# Engineering an antibody Fv against a Pedobacter rhodanese domain-containing protein

Target: MGEADITEIGGEELSVLMESSATLVVDVRELSELPKLNPKVIRQVPMSKFNTYLQTDIPQKNIVLLCQHGIRSVTAAEALNDKYGNTKNIYSLKGGIAKWQNYLKEVQR

Starting Fv, numbered sequentially along each chain: VH: EVQLQQSGTVLARPGTSVKMSCKASGYDVTRKSIHWVKQRPGQGLEWIGSIRGSSGSTNYKQKFKGKAKLTAVTSASTAYMEVNSLTNEDSAVYYCTRNDKLVPFAYWGQGTLVTVSA VL: DIQMTQTTSSLSASLGDRVTIGCRASQDISLDLNWYQQKPDGAVRLLIYYATRLQSGVPSRFSGSGSGTHFSLTISNLEQEDIGTYFCHQTFSNPLTFGSGTKLEIK

Structure prediction before any mutation:
């Protein structure tokens, strides 16, 4: 026990983290949801397929999860945190894409 | 497996406060979010809000801001809800609940009955 | 706020029947729809999450369907233990909201 917990972050902190090659950003929305984000920058792993993703090994030290409103992404972040504990920094975008559109415009399609 | 044990029935007077508890057993204590749900007699379920025990971060449904106060003591695996300025409209069963990994509201407490009467 | 509508407040069915309970969201909530059963004694349990996924320990006669704004819970081969009130619940956006419930009675 005593393991690190997830951190909820805002759009400004997300922008800083995205500058590092040690950061993976994961969009957990279903494929039909809008707005579409650039898959070269943000990996899409829908919640409906997230259990399978949990079985893979993620090399990045920082993982940021996002969704439309920041509810699903917290759930996904907690699942990753249970797996990785203190070995990775796990974040969720508080308020999701809906709140932080200005910080996400450069990665929209 | 997580079990949520809630505090017992409360008989209270109007204008007073009540503080109820939700104790998590098993491992994976109240560091994660605990949600609270209200049910008036013969009525449906209404989400009150949540608290994340590790940070103390809270979310409230607007009508409960200032009415309900959520706290947690992670070393005791216990979340608390205080409802102030009690009226008859606060007479209800109050449930605590939490997620299990990707499964929302997988664990429910047994409920705490609060009856407010003069 | 996202409103969840269950237009049928109560229904009565016979043992062995197939029962379908509907739920409509006031906006697109993707697959973020869950179903709960509340027994007459007040105990609440999760049946279906993420619209269609059966919770561990829940009998396979329960199933969920739908996406977006229209969702259904189906109980096949109705049993006496299925008496209770069924609630849909969205976890797409705060505040989290429940439908008003559908009370299921046998006979």
């Amino acid at each position: 026990m005593g393991e690190a917990d997830i951190t909820e972050i805002g759009g400004e902190e997300l922008s800083v983290l995205m500058e590092s090659s040690a950061t993976l950003v994961v969009d957990v929305r279903e494929l039909s949801e809008l707005p579409k984000l650039n898959p070269k920058v943000i990996r899409q792993v829908p919640m409906s397929k997230f259990n399978t993703y949990l079985q893979t090994d993620i090399p990045q030290k920082n993982i940021v999860l996002l969704c439309q409103h920041g509810i699903r992404s917290v759930t996904a972040a907690e699942a990753l945190n249970d797996k990785y504990g203190n070995t990775k920094n796990i974040y969720s975008l508080k308020g999701g894409i809906a709140k932080w559109q200005n910080y996400l415009k450069e990665v929209q399609r | 497996e997580v079990q949520l044990q809630q505090s017992g029935t409360v008989l209270a007077r109007p204008g007073t406060s009540v503080k109820m508890s939700c104790k998590a057993s098993g491992y994976d204590v109240t560091r994660k979010s605990i949600h609270w749900v209200k049910q008036r007699p013969g009525q449906g379920l209404e989400w009150i809000g949540s608290i994340r025990g590790s940070s103390g971060s809270t979310n409230y449904k607007q009508k409960f801001k200032g009415k309900a106060k959520l706290t947690a003591v992670t070393s005791a695996s216990t979340a608390y809800m205080e409802v102030n300025s009690l009226t008859n409209e606060d007479s209800a069963v109050y449930y605590c609940t939490r997620n299990d990994k990707l499964v929302p509201f997988a664990y429910w407490g047994q409920g705490t009955l609060v009856t407010v009467s003069a | 706020d996202i409103q969840m509508t269950q237009t049928t407040s109560s229904l009565s069915a016979s043992l062995g029947d197939r029962v379908t309970i509907g739920c409509r969201a006031s906006q697109d909530i993707s697959l973020d729809l869950n179903w709960y059963q509340q027994k007459p004694d007040g105990a609440v349990r999760l049946l279906i999450y993420y619209a269609t996924r059966l919770q561990s320990g829940v009998p396979s006669r329960f199933s969920g369907s739908g996406s977006g704004t229209h969702f259904s819970l189906t109980i096949s081969n109705l049993e006496q233990e299925d008496i209770g009130t069924y609630f849909c619940h969205q976890t797409f956006s705060n505040p989290l909201t429940f439908g008003s419930g559908t009370k299921l009675e046998i006979k």

All structures and binding changes here are computed predictions rather than measurements.

## Heavy-chain and light-chain loop contacts

The first mutant combines heavy-chain R31D with light-chain F92L. Arg31 hydrogen-bonds to the backbone of target Glu3, and Phe92 rests against target Gln68, His69 and Arg72. Predicted affinity decreases sharply. Asp31 lies near target Asp5, while Leu92 reaches only His69, so both charge repulsion and lost packing may contribute.

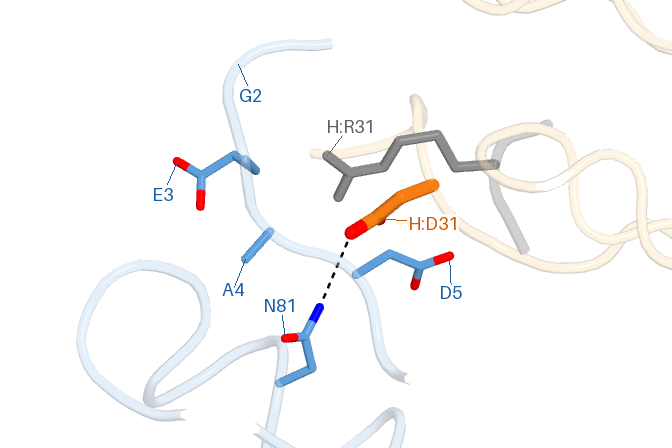
Heavy-chain R31D near target Glu3 and Asp5, with the old side chain gray, the new one orange and target residues blue. In every panel, a dashed line is a polar contact in that particular model; only those that persist from model to model count as bonds in the text.

Heavy-chain L102P alters a leucine nestled against target Phe50, Asn51, Thr75 and Ala79, while light-chain D32W removes a salt bridge to target Arg72. Computed binding goes far down. The mutant cannot be placed reliably, so no contacts explain the loss.

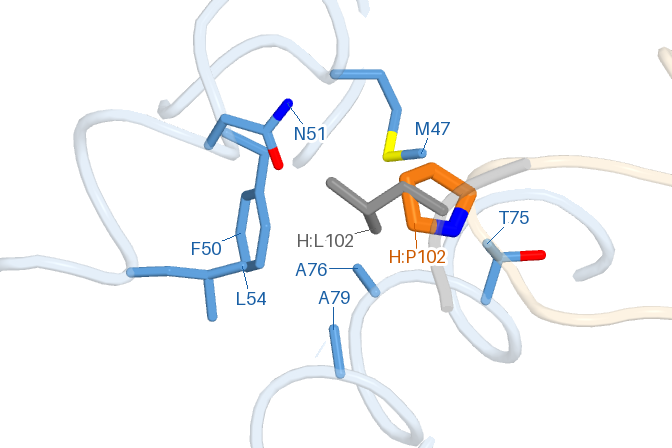
Heavy-chain L102P, overlaid on the earlier pose, near target Phe50, Asn51, Thr75 and Ala79.

Heavy-chain R52V replaces an arginine that contacts target Ile6 and forms salt bridges with Asp5 and Glu78; light-chain F92Y adds a hydroxyl to the ring beside target His69. Predicted affinity increases, and this mutant becomes the current lead. Val52 meets target Ile6 and Glu8, and Tyr92 keeps the ring's contacts. Heavy-chain Ser33 and Ser54 gain hydrogen bonds to target Glu78 and Asp5, respectively, perhaps because valine lets the loops settle closer.

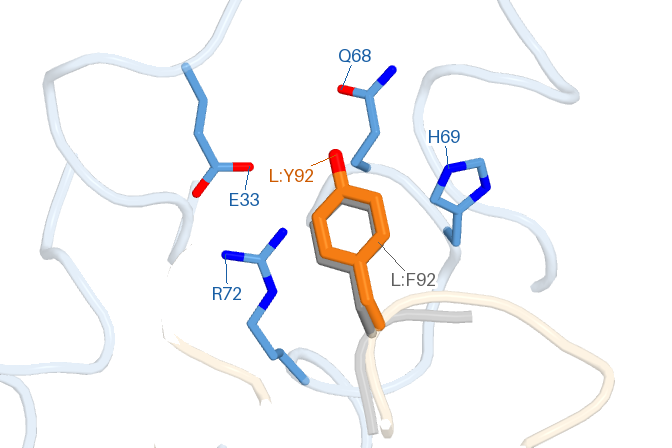
Light-chain F92Y beside target Gln68, His69 and Arg72.

Two light-chain edits follow: D32Y at the salt bridge to target Arg72, and N94L against target Ile71. The mutant is a much poorer predicted binder. Leu94 still touches Ile71, and Tyr32 reaches target Glu30, Met47 and Arg72, but heavy-chain hydrogen bonds to target Asp5 and Glu78 disappear. The ring at 32 may force the Fv to shift.

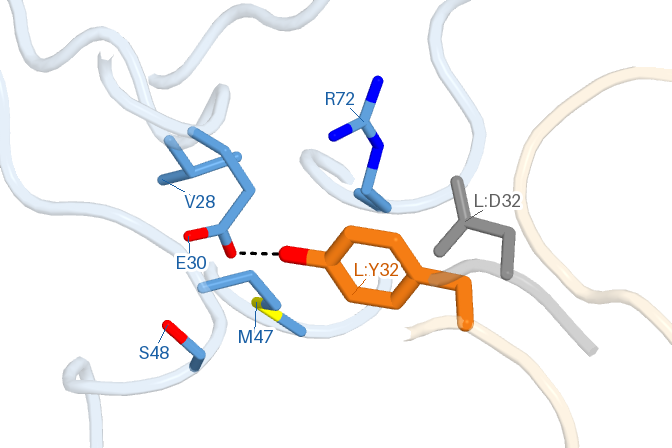
Light-chain D32Y among target Glu30, Met47 and Arg72.

Heavy-chain S55K changes a serine with no stable target contact, and light-chain N94Y changes the asparagine on target Ile71. The pair is predicted to be helpful and joins the current lead. Lys55 also finds no steady partner, while Tyr94 lies on Ile71. Covering that hydrophobic side chain with a ring is a plausible source of the gain, though neither edit is tested alone.

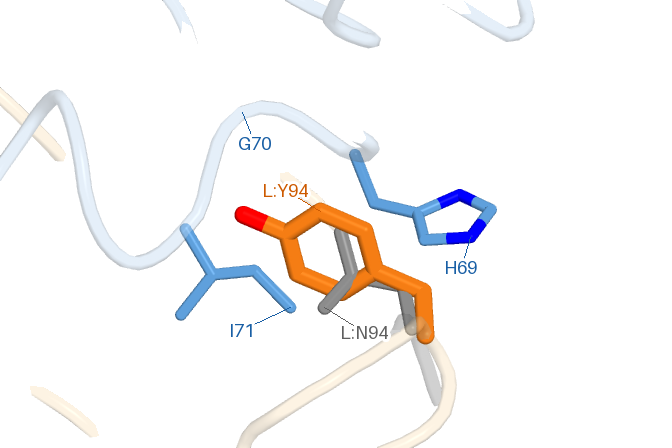
Light-chain N94Y beside target His69, Gly70 and Ile71.

Light-chain T91Y and S93D alter residues that graze target Ile71 and rest on target His69, respectively. Computed binding is essentially unchanged, so neither is kept. Asp93 hydrogen-bonds to His69, but Tyr91 still only brushes Ile71. An exposed hydrogen bond may do little more than replace one to water.

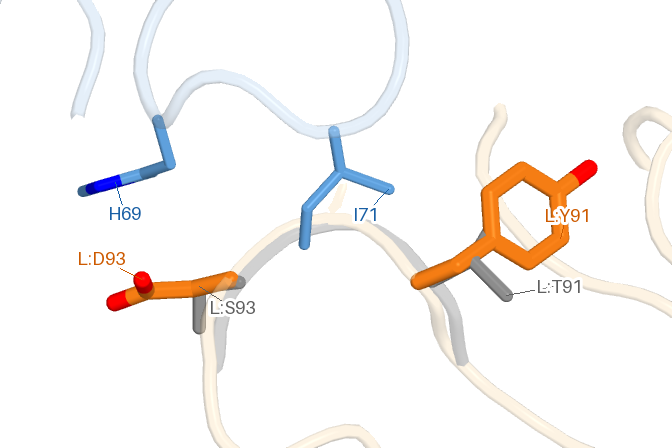
Light-chain S93D and T91Y near target His69 and Ile71.

## Around target Glu78

Heavy-chain Ser33, whose backbone hydrogen-bonds to target Glu78, takes the edit S33P, while heavy-chain V52R replaces the valine against target Ile6, Glu8 and Val74. Predicted affinity decreases. Arg52 regains its salt bridges, but proline has no amide hydrogen to offer Glu78, and heavy-chain Asn99 loses its bond to that glutamate too. These hydrogen bonds may matter more than the restored charge pairs.

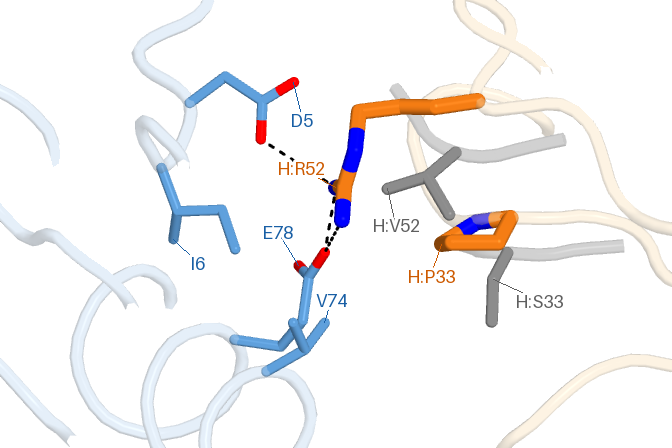
Heavy-chain V52R and S33P near target Asp5, Ile6, Val74 and Glu78, with the old binder overlaid on the new pose.

The next mutant carries heavy-chain K32R and S33T. Both original residues touch target Glu78, and Lys32 forms a salt bridge with target Asp82. The edits are predicted to be harmless but are not retained. Arg32 keeps the salt bridge, and Thr33 bonds to Glu78 through backbone and side chain, so the essential chemistry appears preserved.

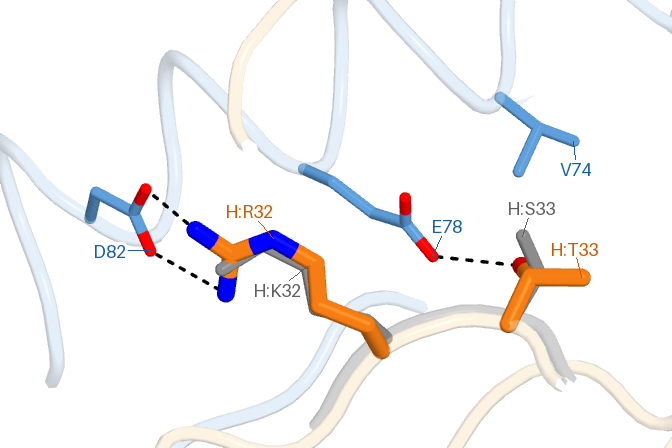
Heavy-chain K32R and S33T near target Glu78 and Asp82.

Heavy-chain S33P returns at the backbone bond to target Glu78, now with light-chain L31I, where leucine leans on target Glu30. Computed binding goes down. Ile31 keeps that contact, and Pro33 fits against target Ile6, Val74 and Glu78. Both Pro33 mutants lose ground, suggesting that packing cannot replace the backbone hydrogen bond.

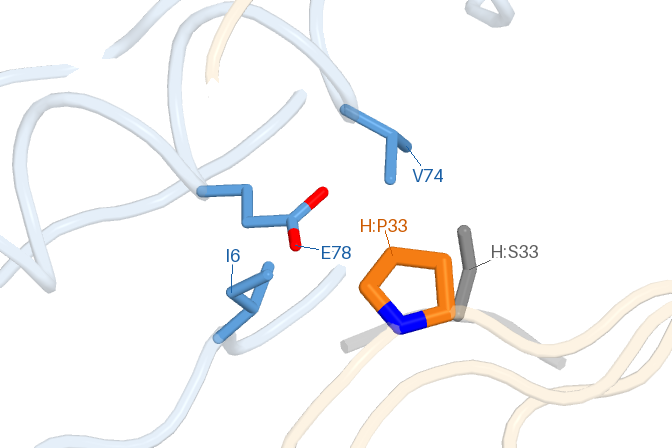
Heavy-chain S33P against target Ile6, Val74 and Glu78.

## The target's helical face and Arg72

Heavy-chain L102F enlarges the residue lying on target Phe50, Asn51, Leu54, Thr75 and Ala79. Light-chain Y50D removes a tyrosine that hydrogen-bonds to target Glu30 and covers Met47 and Ser48. The combination is predicted to be very harmful. Phe102 keeps the leucine's partners, whereas Asp50 holds none steadily. Trading a ring for a negative charge near Glu30 is the likelier cause.

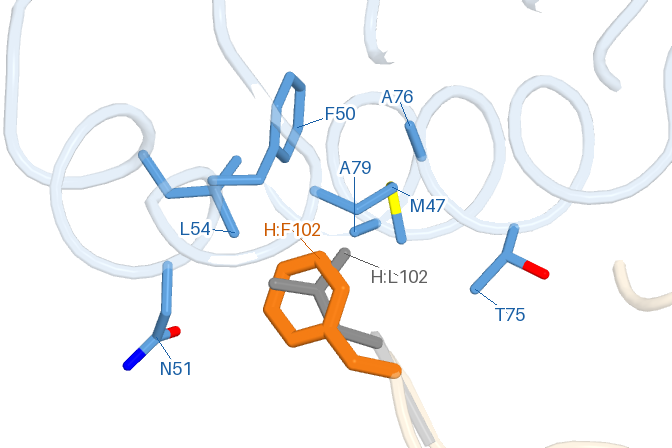
Heavy-chain L102F among target Phe50, Asn51, Leu54, Thr75 and Ala79.

Heavy-chain T30P changes a residue without a steady contact, and light-chain L96I one that skims target Ile71. Predicted affinity holds level, and the current lead stands. Pro30 grazes target Asp82 and Ile96 sits more firmly on Ile71, but heavy-chain Asn99 loses its bond to target Glu78, possibly offsetting the added packing.

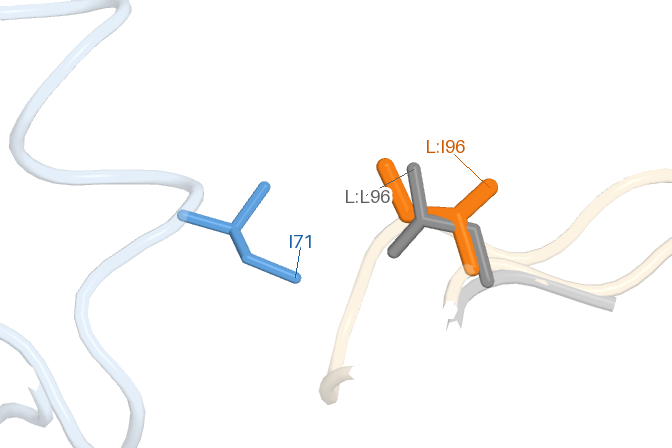
Light-chain L96I beside target Ile71.

Light-chain D32A gives up the salt bridge to target Arg72, and light-chain T91Y again replaces the threonine at the edge of target Ile71. This mutant is a better predicted binder and becomes the current lead. Ala32 and Tyr91 both contact Arg72, and light-chain Ser30 gains a hydrogen bond to target Glu33. Since T91Y brought no evident gain with Asp32 present, alanine may make room for the ring to reach the arginine.

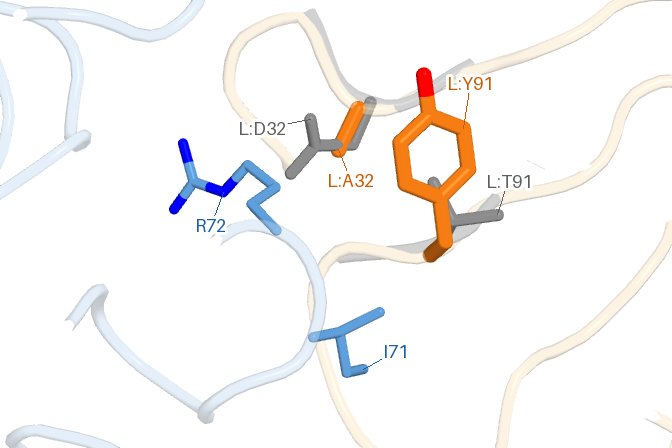
Light-chain D32A and T91Y near target Ile71 and Arg72.

Light-chain Y91R and Y94W replace the tyrosines on target Arg72 and Ile71, respectively. Computed binding goes down. Trp94 keeps Ile71 and hydrogen-bonds to the backbone of target His69, but Arg91 contacts Ile71 instead of Arg72, and heavy-chain Asn99 loses its bond to target Thr75. A cation is probably a poorer neighbor for Arg72 than a ring.

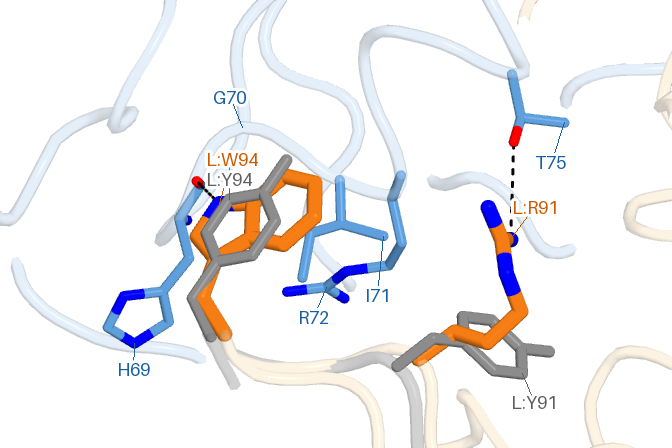
Light-chain Y94W and Y91R near target His69, Ile71 and Arg72.

## Contacts near target Asp5, Glu8 and His69

Heavy-chain K32R, at the salt bridge to target Asp82, is paired with heavy-chain S54L, where serine bonds to target Asp5 through backbone and hydroxyl. Predicted affinity stays about the same, and neither edit is kept. Arg32 preserves the bridge. Leu54 retains the backbone bond and lies against target Glu3 and Asp5, which may compensate for the missing hydroxyl.

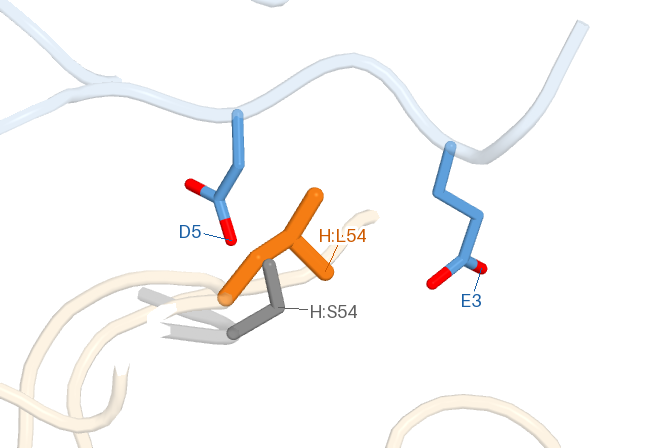
Heavy-chain S54L beside target Glu3 and Asp5.

Heavy-chain K32R, facing target Asp82, next accompanies light-chain Y94R, which replaces the ring on target Ile71. The pair is predicted to be harmless, leaving the current lead in place. Arg32 again keeps its bridge, while Arg94 contacts Ile71 and hydrogen-bonds to the backbone of target His69. A long side chain can apparently stand in for the ring.

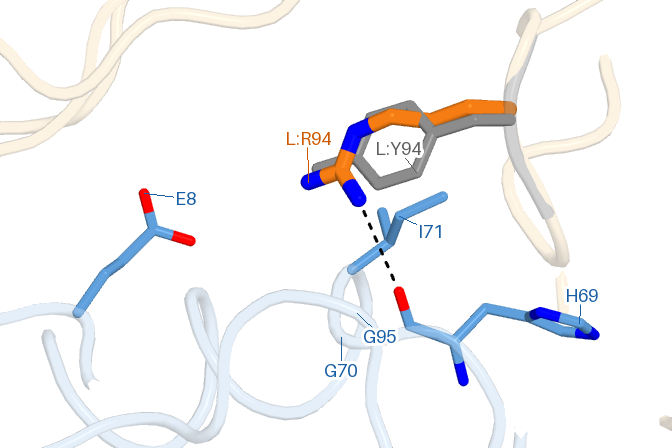
Light-chain Y94R near target His69 and Ile71.

Heavy-chain S57D alters a serine hydrogen-bonded to target Glu8 and Lys94, and light-chain Y92W enlarges the ring on target Gln68, His69 and Arg72. Computed binding hardly moves, so the edits are set aside. Trp92 keeps those partners and adds target Glu33. Asp57 forms a salt bridge with Lys94 but sits near Glu8, so attraction and repulsion may cancel.

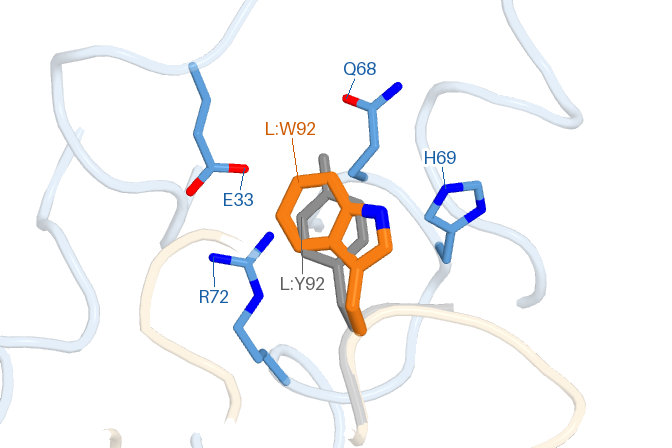
Light-chain Y92W against target Glu33, Gln68, His69 and Arg72.

Heavy-chain S54A removes the hydroxyl bonded to target Asp5, while light-chain A32R replaces the alanine against target Arg72. Predicted affinity decreases steeply. Ala54 keeps only its backbone bond. Arg32 pairs with target Glu30 but brings positive charge close to Arg72, and hydrogen bonds to target Glu33 and Glu78 vanish. Since Leu54 was tolerated without a hydroxyl, crowding and repulsion at light-chain 32 seem the likelier cause.

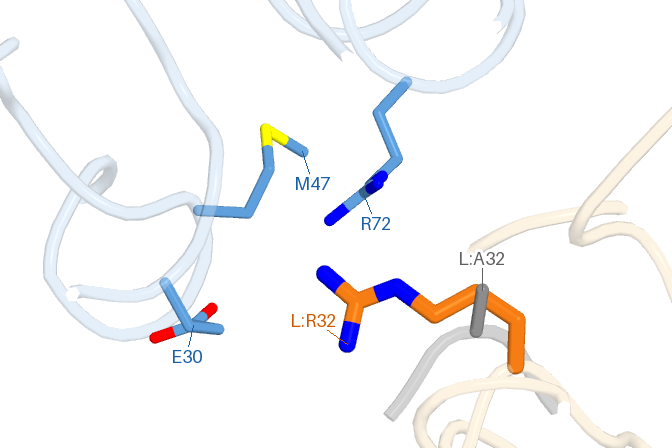
Light-chain A32R among target Glu30, Met47 and Arg72.

## What the target wants from a binder

The best design carries heavy-chain R52V and S55K with light-chain D32A, T91Y, F92Y and N94Y. It is a far better predicted binder than the starting Fv, with a confidently modelled interface.

Final sequence: VH: EVQLQQSGTVLARPGTSVKMSCKASGYDVTRKSIHWVKQRPGQGLEWIGSIVGSKGSTNYKQKFKGKAKLTAVTSASTAYMEVNSLTNEDSAVYYCTRNDKLVPFAYWGQGTLVTVSA VL: DIQMTQTTSSLSASLGDRVTIGCRASQDISLALNWYQQKPDGAVRLLIYYATRLQSGVPSRFSGSGSGTHFSLTISNLEQEDIGTYFCHQYYSYPLTFGSGTKLEIK

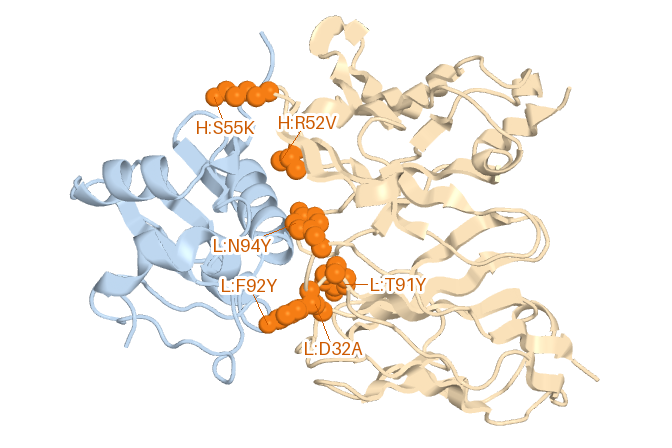
The final complex, with the target pale blue, the binder pale orange and side chains that differ from the start as orange spheres.

On the heavy chain, the predictions favor positive residues at 31 and 32 facing target Glu3 and Asp82, a compact valine at 52, and hydrogen-bond donors at 33, 54 and 99 for target Glu78, Asp5 and Thr75. Leucine at 102 covers the patch around target Phe50, Leu54 and Ala79.

On the light chain, they favor a small residue at 32, with aromatic rings at 50, 91 and 92 surrounding target Arg72. Tyrosine or arginine at 94 covers target Ile71.

The predictions argue against bulk at light-chain 32, arginine at light-chain 91, proline at heavy-chain 33 or 102, and aspartate at heavy-chain 31 or light-chain 50, although each of these was tested only alongside another edit. Salt bridges need not be preserved at all costs: the best design gives up those of heavy-chain 52 and light-chain 32 while gaining packing and hydrogen bonds nearby.